# Side-chain substitutions in a minibinder against an OsmC family protein

The starting design is a 63-residue minibinder that sits on a largely helical patch of an OsmC family protein from Erysipelothrix sp. HDW6A. All structures and binding effects described here are computed, and none is measured.

Target sequence: MELLQGEQGLELFHKEGNWVLKRNIGYSPVQLLVTSIGACGAYVYESILTKSNIEHRLDTVDISYKVDEDDKAKPLTEVAITFNIWVPEDKKAQVERSLRLVNEYCPVIQSLNPNIGIIKEVNFLEK

Starting binder: DAELIEALRDAGDEPFGIAYYRSAALDEGEDSEDNREMKARLTAIMSAIMDFGDLVDELEAAQ

Predicted structure:
């Protein structure tokens, strides 16, 4: 992988168009980190459900984060992930209980400083 | 008995992880009939562990 110095900031090469890694023009480095956490969590969650033979339809994933404002480096302290998902009514208890499994199977989350809180919630959608 | 309920809830995590990682490893391998059959059996195990969790919830509600 290669980052290129562009006129608007560093860019990650992509054949369909480079990603500008600067807030507002594209996504900042911290936004990319938080997005990778949410995406990894979502893929793992869906994998858990699929491998457990649980029918589901993931619609959206809401992601938010907090930083330590008192540290000049402003490191992440928390990432909150909400999975907006439809599942059969009789599977909702299983699906909610399986949230506890996500962090262990997610290589991105496992690579983080363990002091960073990863908060996960599921929001059940109508069919 | 809160100690019993928590122990039973936690007991499913290890066998689930064993099945999950083996299934994930098979996903990276050859798409053979033997591998598809093994993945199906691992899914049956993971589904049974999910159903086990439902029984633990029923036990908790009965207390």

Two binder helices form the interface. Helix 1 lays F16, Y20 and Y21 against a surface that includes the target's I48, L101 and Y105, with flanking aspartates paired to the target's R100 and K51. Helix 2 runs past the target's K51 and S52 to its Q94 and R97.

## Round 1: M46Q

The binder's M46, in helix 2, packs against the target's K51. With M46Q introduced, the predicted affinity for the target falls, and the substitution is dropped. Glutamine still rests on K51, and the binder's R9 gains a backbone hydrogen bond with the target's R100. A polar amide may be a poorer partner than methionine for the aliphatic stem of lysine.

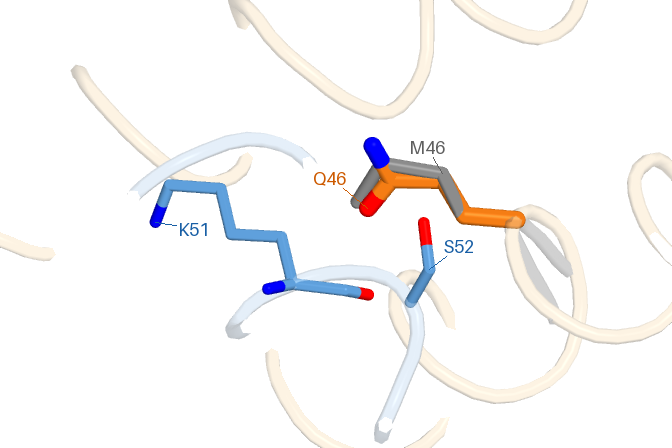
M46Q near the target's K51 and S52, with the old side chain in gray, the new one in orange and target residues in blue. Each close-up shows one of several predicted models, with close polar atoms joined by dashes; the text counts only contacts that most of the models share.

## Round 2: Y20D

The binder's Y20, in helix 1, hydrogen-bonds to the target's S47 and packs against S47, I48, K51 and Y105. With Y20D, predicted binding weakens sharply, so tyrosine stays. The variant cannot be placed reliably on the target, leaving its contacts unknown. A short, charged side chain is probably ill suited to the surface that the ring covers.

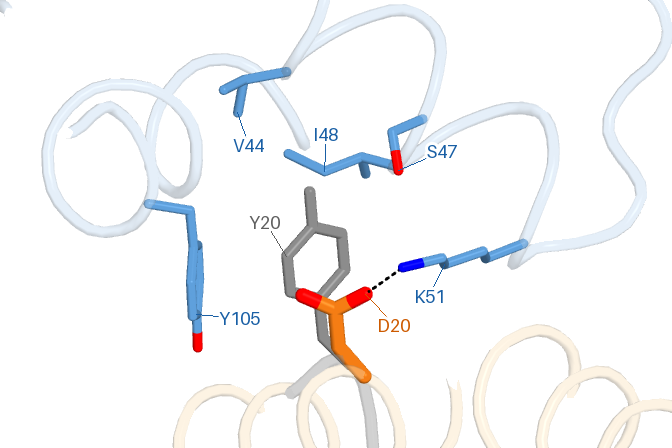
Y20D with the target's V44, S47, I48, K51 and Y105.

## Round 3: F16E

The binder's F16, in helix 1, lies against the target's I48, L101 and Y105. Introducing F16E greatly lowers the predicted affinity, and it is discarded. Glutamate keeps only L101. The binder's S47 gains a hydrogen bond to the backbone of the target's S52, but its Y21, T43 and M50 each lose a contact. Placing a charge on this nonpolar patch probably costs both packing and hydration.

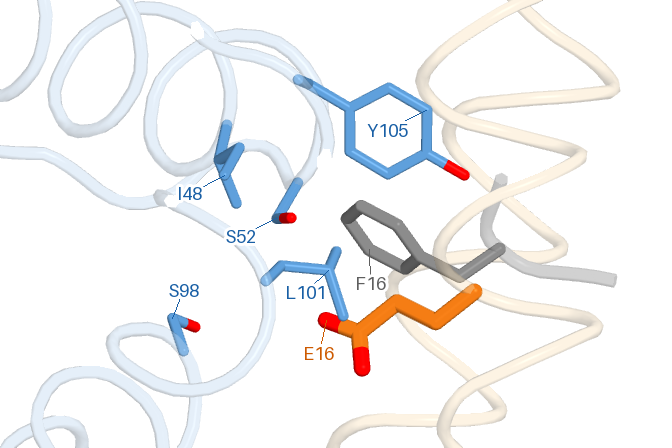
F16E with the target's I48, S52, L101 and Y105 among its neighbors.

## Round 4: D13N/F16N

The binder's D13, in helix 1, forms a salt bridge with the target's R100 and touches L101, while F16 covers the nonpolar patch. D13N/F16N is expected to leave the binder holding the target less tightly, and neither substitution is kept. N13 only grazes the target's L101 and Y105, and N16 trades packing for a hydrogen bond to Y105. The binder's R9 also comes close to the like-charged R100. Loss of the salt bridge or of the ring could be responsible, and the pair does not separate them.

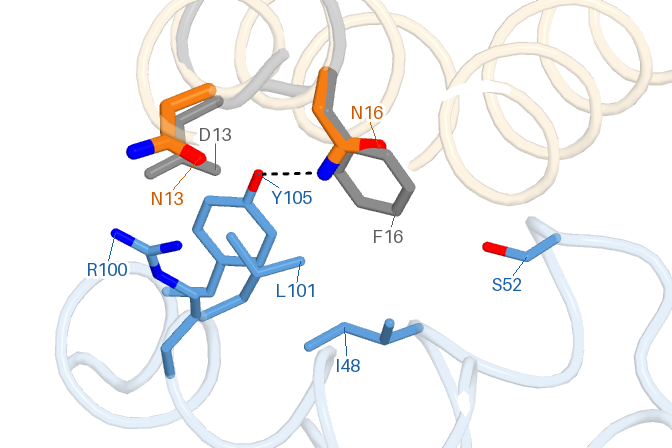
D13N/F16N with the target's I48, S52, R100, L101 and Y105.

## Round 5: D54E

The binder's D54, in helix 2, packs on and hydrogen-bonds to the target's Q94 and forms a salt bridge with R97. With D54E introduced, the computed affinity falls steeply, so aspartate remains. Glutamate retains only the hydrogen bond to Q94. The charge is unchanged, which suggests that the extra methylene carries the carboxylate out of position for R97.

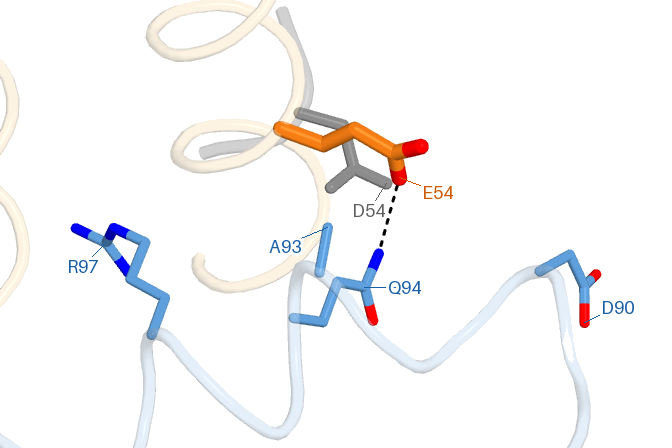
D54E with the target's D90, A93, Q94 and R97.

## Round 6: T43S

The binder's T43, in helix 2, hydrogen-bonds to the backbone of the target's K51 and packs against K51 and N53. With T43S, predicted binding improves, and this variant becomes the best design so far. Serine keeps the hydrogen bond and gives up the packing. The contacts alone do not explain the gain.

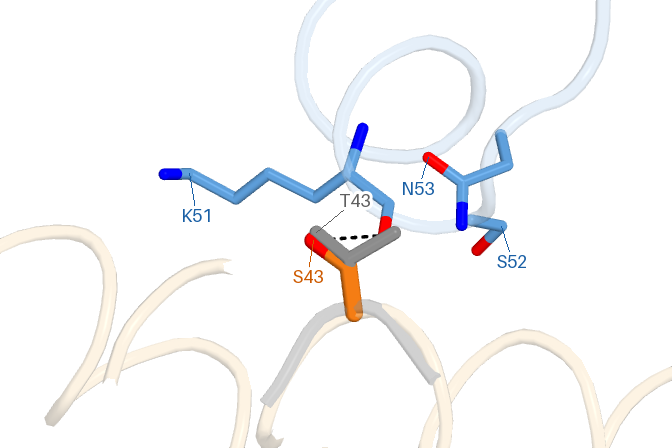
T43S with the target's K51, S52 and N53.

## Round 7: F16Y

In the T43S design, the binder's F16 still contacts the target's I48, L101 and Y105. Introducing F16Y keeps the predicted affinity about the same, and phenylalanine is retained. Tyrosine packs on L101 and Y105 and adds hydrogen bonds to the target's S52 and the backbone of I48. Given the results with glutamate and asparagine, the aromatic ring seems to matter most, with the hydroxyl bringing no net benefit.

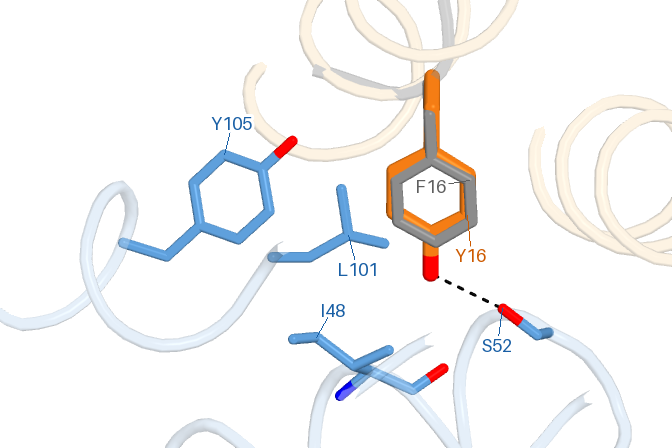
F16Y with the target's I48, S52, L101 and Y105.

## Round 8: D54G

The binder's D54 links the target's Q94 and R97. D54G is predicted to leave the binder attached far less tightly, and it is set aside. Glycine makes only a glancing contact with R97. Removing the carboxylate is the likely cause, although glycine may also loosen the helix.

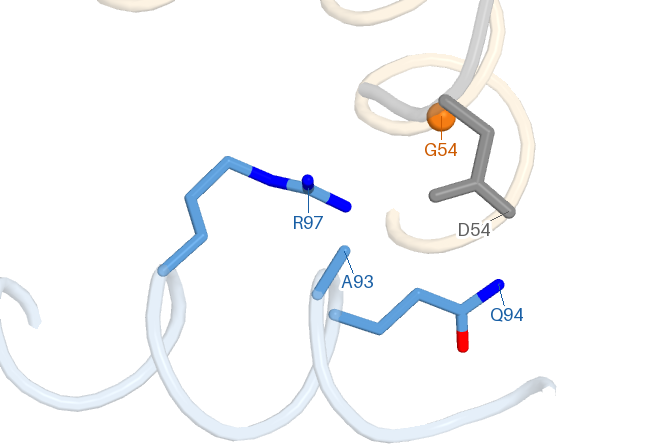
D54G with the target's A93, Q94 and R97.

## Round 9: S43H

The binder's S43 hydrogen-bonds to the backbone of the target's K51. With S43H introduced, the modelled affinity holds roughly steady, so serine stays. Histidine packs against K51 in place of the hydrogen bond. Neither that bond nor a small side chain appears to be essential here.

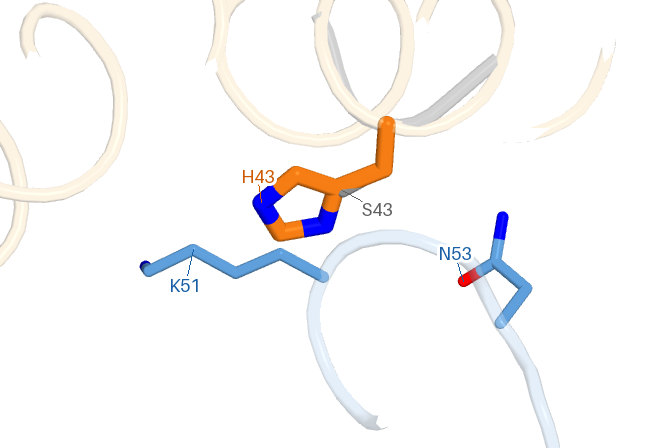
S43H with the target's K51 and N53.

## Round 10: M50Q

The binder's M50, in helix 2, packs against the target's S52, Q94 and S98 and has a backbone hydrogen bond with R97. With M50Q, predicted binding changes little, and methionine is kept. Glutamine preserves the contacts with S52, Q94 and R97 and forms hydrogen bonds to both serines. These polar neighbors probably satisfy the amide well enough to offset its removal from water.

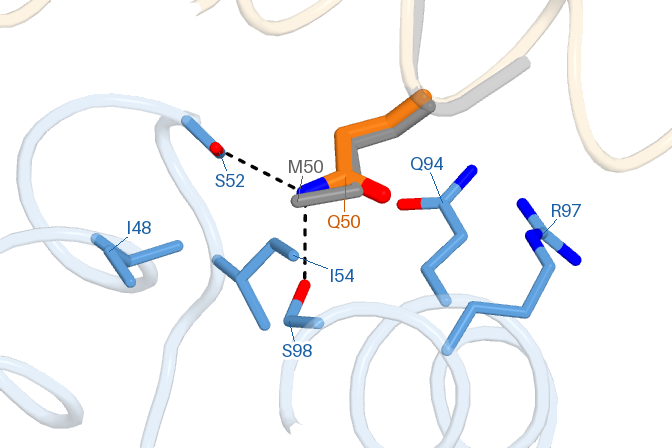
M50Q with the target's S52, Q94, R97 and S98 among its neighbors.

## Round 11: D54Y

Tyrosine replaces the binder's D54, the partner of the target's Q94 and R97. Introducing D54Y lowers the predicted affinity by a large margin, and it is not carried forward. The ring packs on the target's A93 and Q94 but makes none of aspartate's polar contacts. The binder's M50 loses its backbone hydrogen bond with R97, and its R9 approaches that like charge. Every replacement tried at position 54 breaks the salt bridge, suggesting that this pairing anchors helix 2.

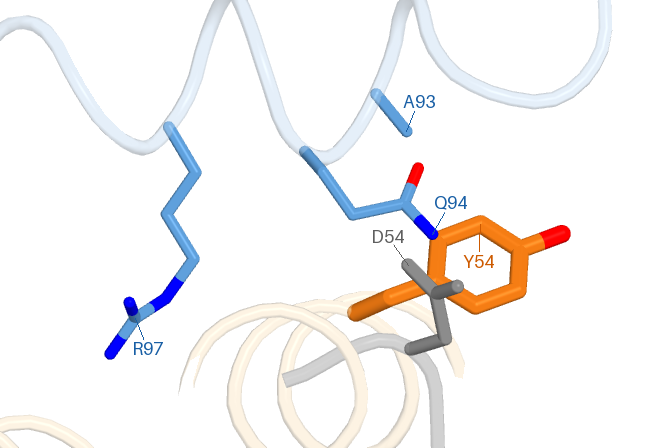
D54Y with the target's A93, Q94 and R97.

## Round 12: Y20A

The binder's Y20 spans the target's S47, I48, K51 and Y105. Y20A is expected to leave the binder holding the target much less tightly, and it is discarded. Alanine makes no stable contact. The binder's F16 and Y21 both lose their packing on Y105, and Y21 loses its hydrogen bond to the backbone of the target's E104. The large side chain thus seems to help seat its neighbors as well.

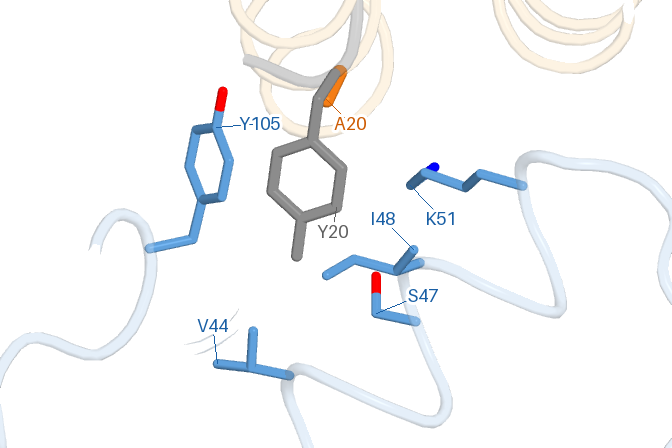
Y20A with the target's V44, S47, I48, K51 and Y105.

## Round 13: Y21R

The binder's Y21, in helix 1, hydrogen-bonds to the backbone of the target's E104 and packs against Y105. With Y21R introduced, the predicted affinity rises, and the substitution joins T43S in the best design so far. Arginine forms a salt bridge with E104, although the binder's F16 loses contact with Y105. A long, positive side chain plausibly complements this acidic loop position.

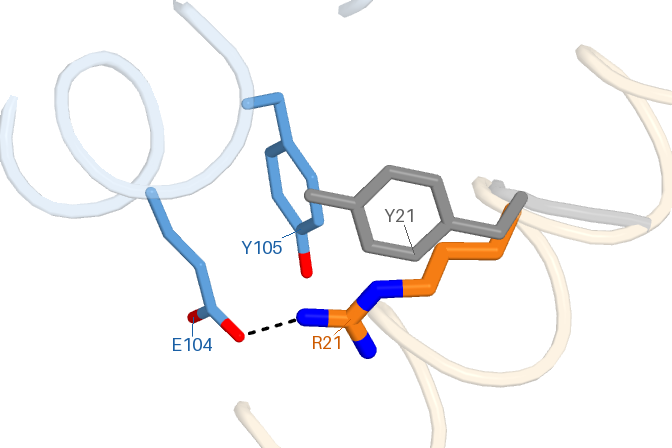
Y21R with the target's E104 and Y105.

## Round 14: A11G

The binder's A11, in helix 1, has no lasting contact with the target. With A11G, computed binding weakens, so alanine remains. Glycine makes no contact either, but the binder's D10 loses its salt bridge with the target's R100, while D13 gains packing on L101. The effect is probably indirect, since glycine favors a helix less than alanine does.

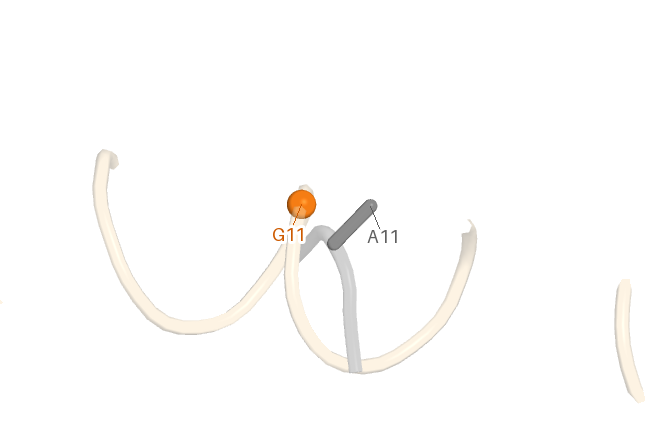
A11G, with no target residue close enough to be drawn.

## Round 15: P15L/A24N

In helix 1 of the binder, P15 makes no stable target contact and A24 just brushes the target's K51. Introducing P15L/A24N raises the predicted affinity, and both substitutions enter the best design so far. N24 hydrogen-bonds to K51, while L15 stays clear of the target.

The binder's D13 gains packing on the target's R100 and L101, and its R9 nears the like-charged R100. Its R21 loses the salt bridge with E104, and M50 and D57 lose some packing. The new hydrogen bond may help, as may a more regular helix without proline, but neither substitution is tested alone.

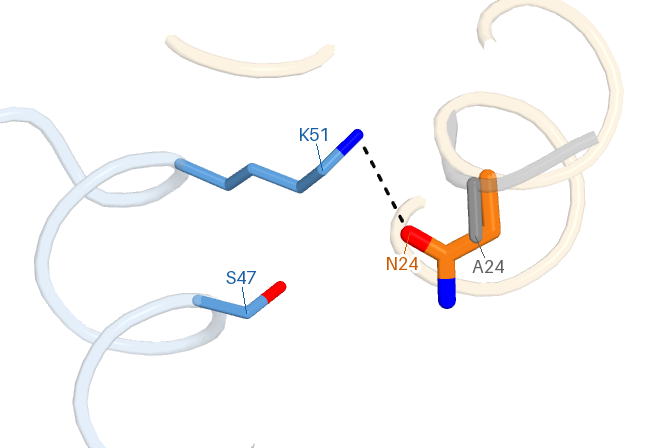
A24N with the target's S47 and K51.

## Round 16: Y20I

The binder's Y20 still hydrogen-bonds to the target's S47 and packs against S47, I48, K51 and Y105. Y20I is predicted to leave the binder attached less tightly, and tyrosine is retained. Isoleucine keeps I48, K51 and Y105 but loses S47. The binder's R21 gives up its contacts with Y105 and regains the E104 salt bridge, and M50 again touches the target's S98. The loss is milder than with aspartate or alanine in earlier designs, suggesting that nonpolar bulk supplies part of what tyrosine provides.

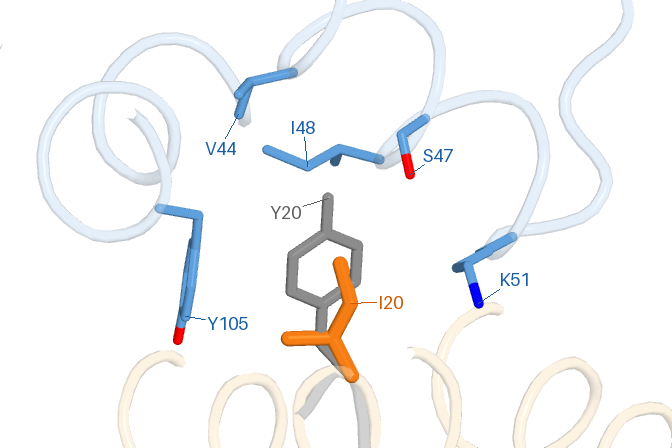
Y20I with the target's V44, S47, I48, K51 and Y105.

## The final design and what the target favors

The best design overall carries P15L/Y21R/A24N/T43S. It is predicted to bind far better than the starting design, and its interface is modelled with confidence.

Final binder: DAELIEALRDAGDELFGIAYRRSNALDEGEDSEDNREMKARLSAIMSAIMDFGDLVDELEAAQ

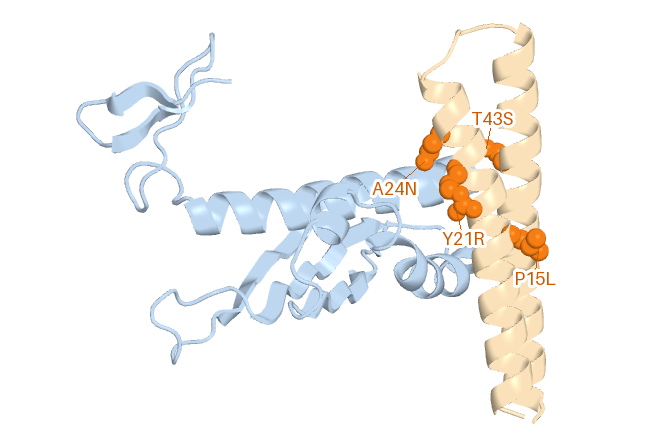
The final complex, with the target in pale blue, the binder in pale orange and the side chains that differ from the start as orange spheres.

The predictions favor an interface carried by binder positions 16, 20 and 54. Position 16 suits phenylalanine or tyrosine over the target's I48 and L101. Position 20 favors tyrosine, which covers the target's I48, K51 and Y105 and hydrogen-bonds to S47. Position 54 favors aspartate, whose length and charge fit the target's Q94 and R97.

Polar contacts surround these positions in the final model. The binder's E6, D10 and D13 pair with the target's R100, its S23, N24 and D27 engage K51, and its D57 pairs with R97. Arginine is preferred to tyrosine at binder position 21, where it ends up against the target's Y105 without the E104 salt bridge. Position 43 accepts serine or histidine, and position 50 methionine or glutamine, whereas position 46 prefers methionine to glutamine.

The predictions argue against acidic residues at binder positions 16 and 20, a smaller side chain at 20, and glycine at 11 in helix 1. They also disfavor replacing D54, even with glutamate.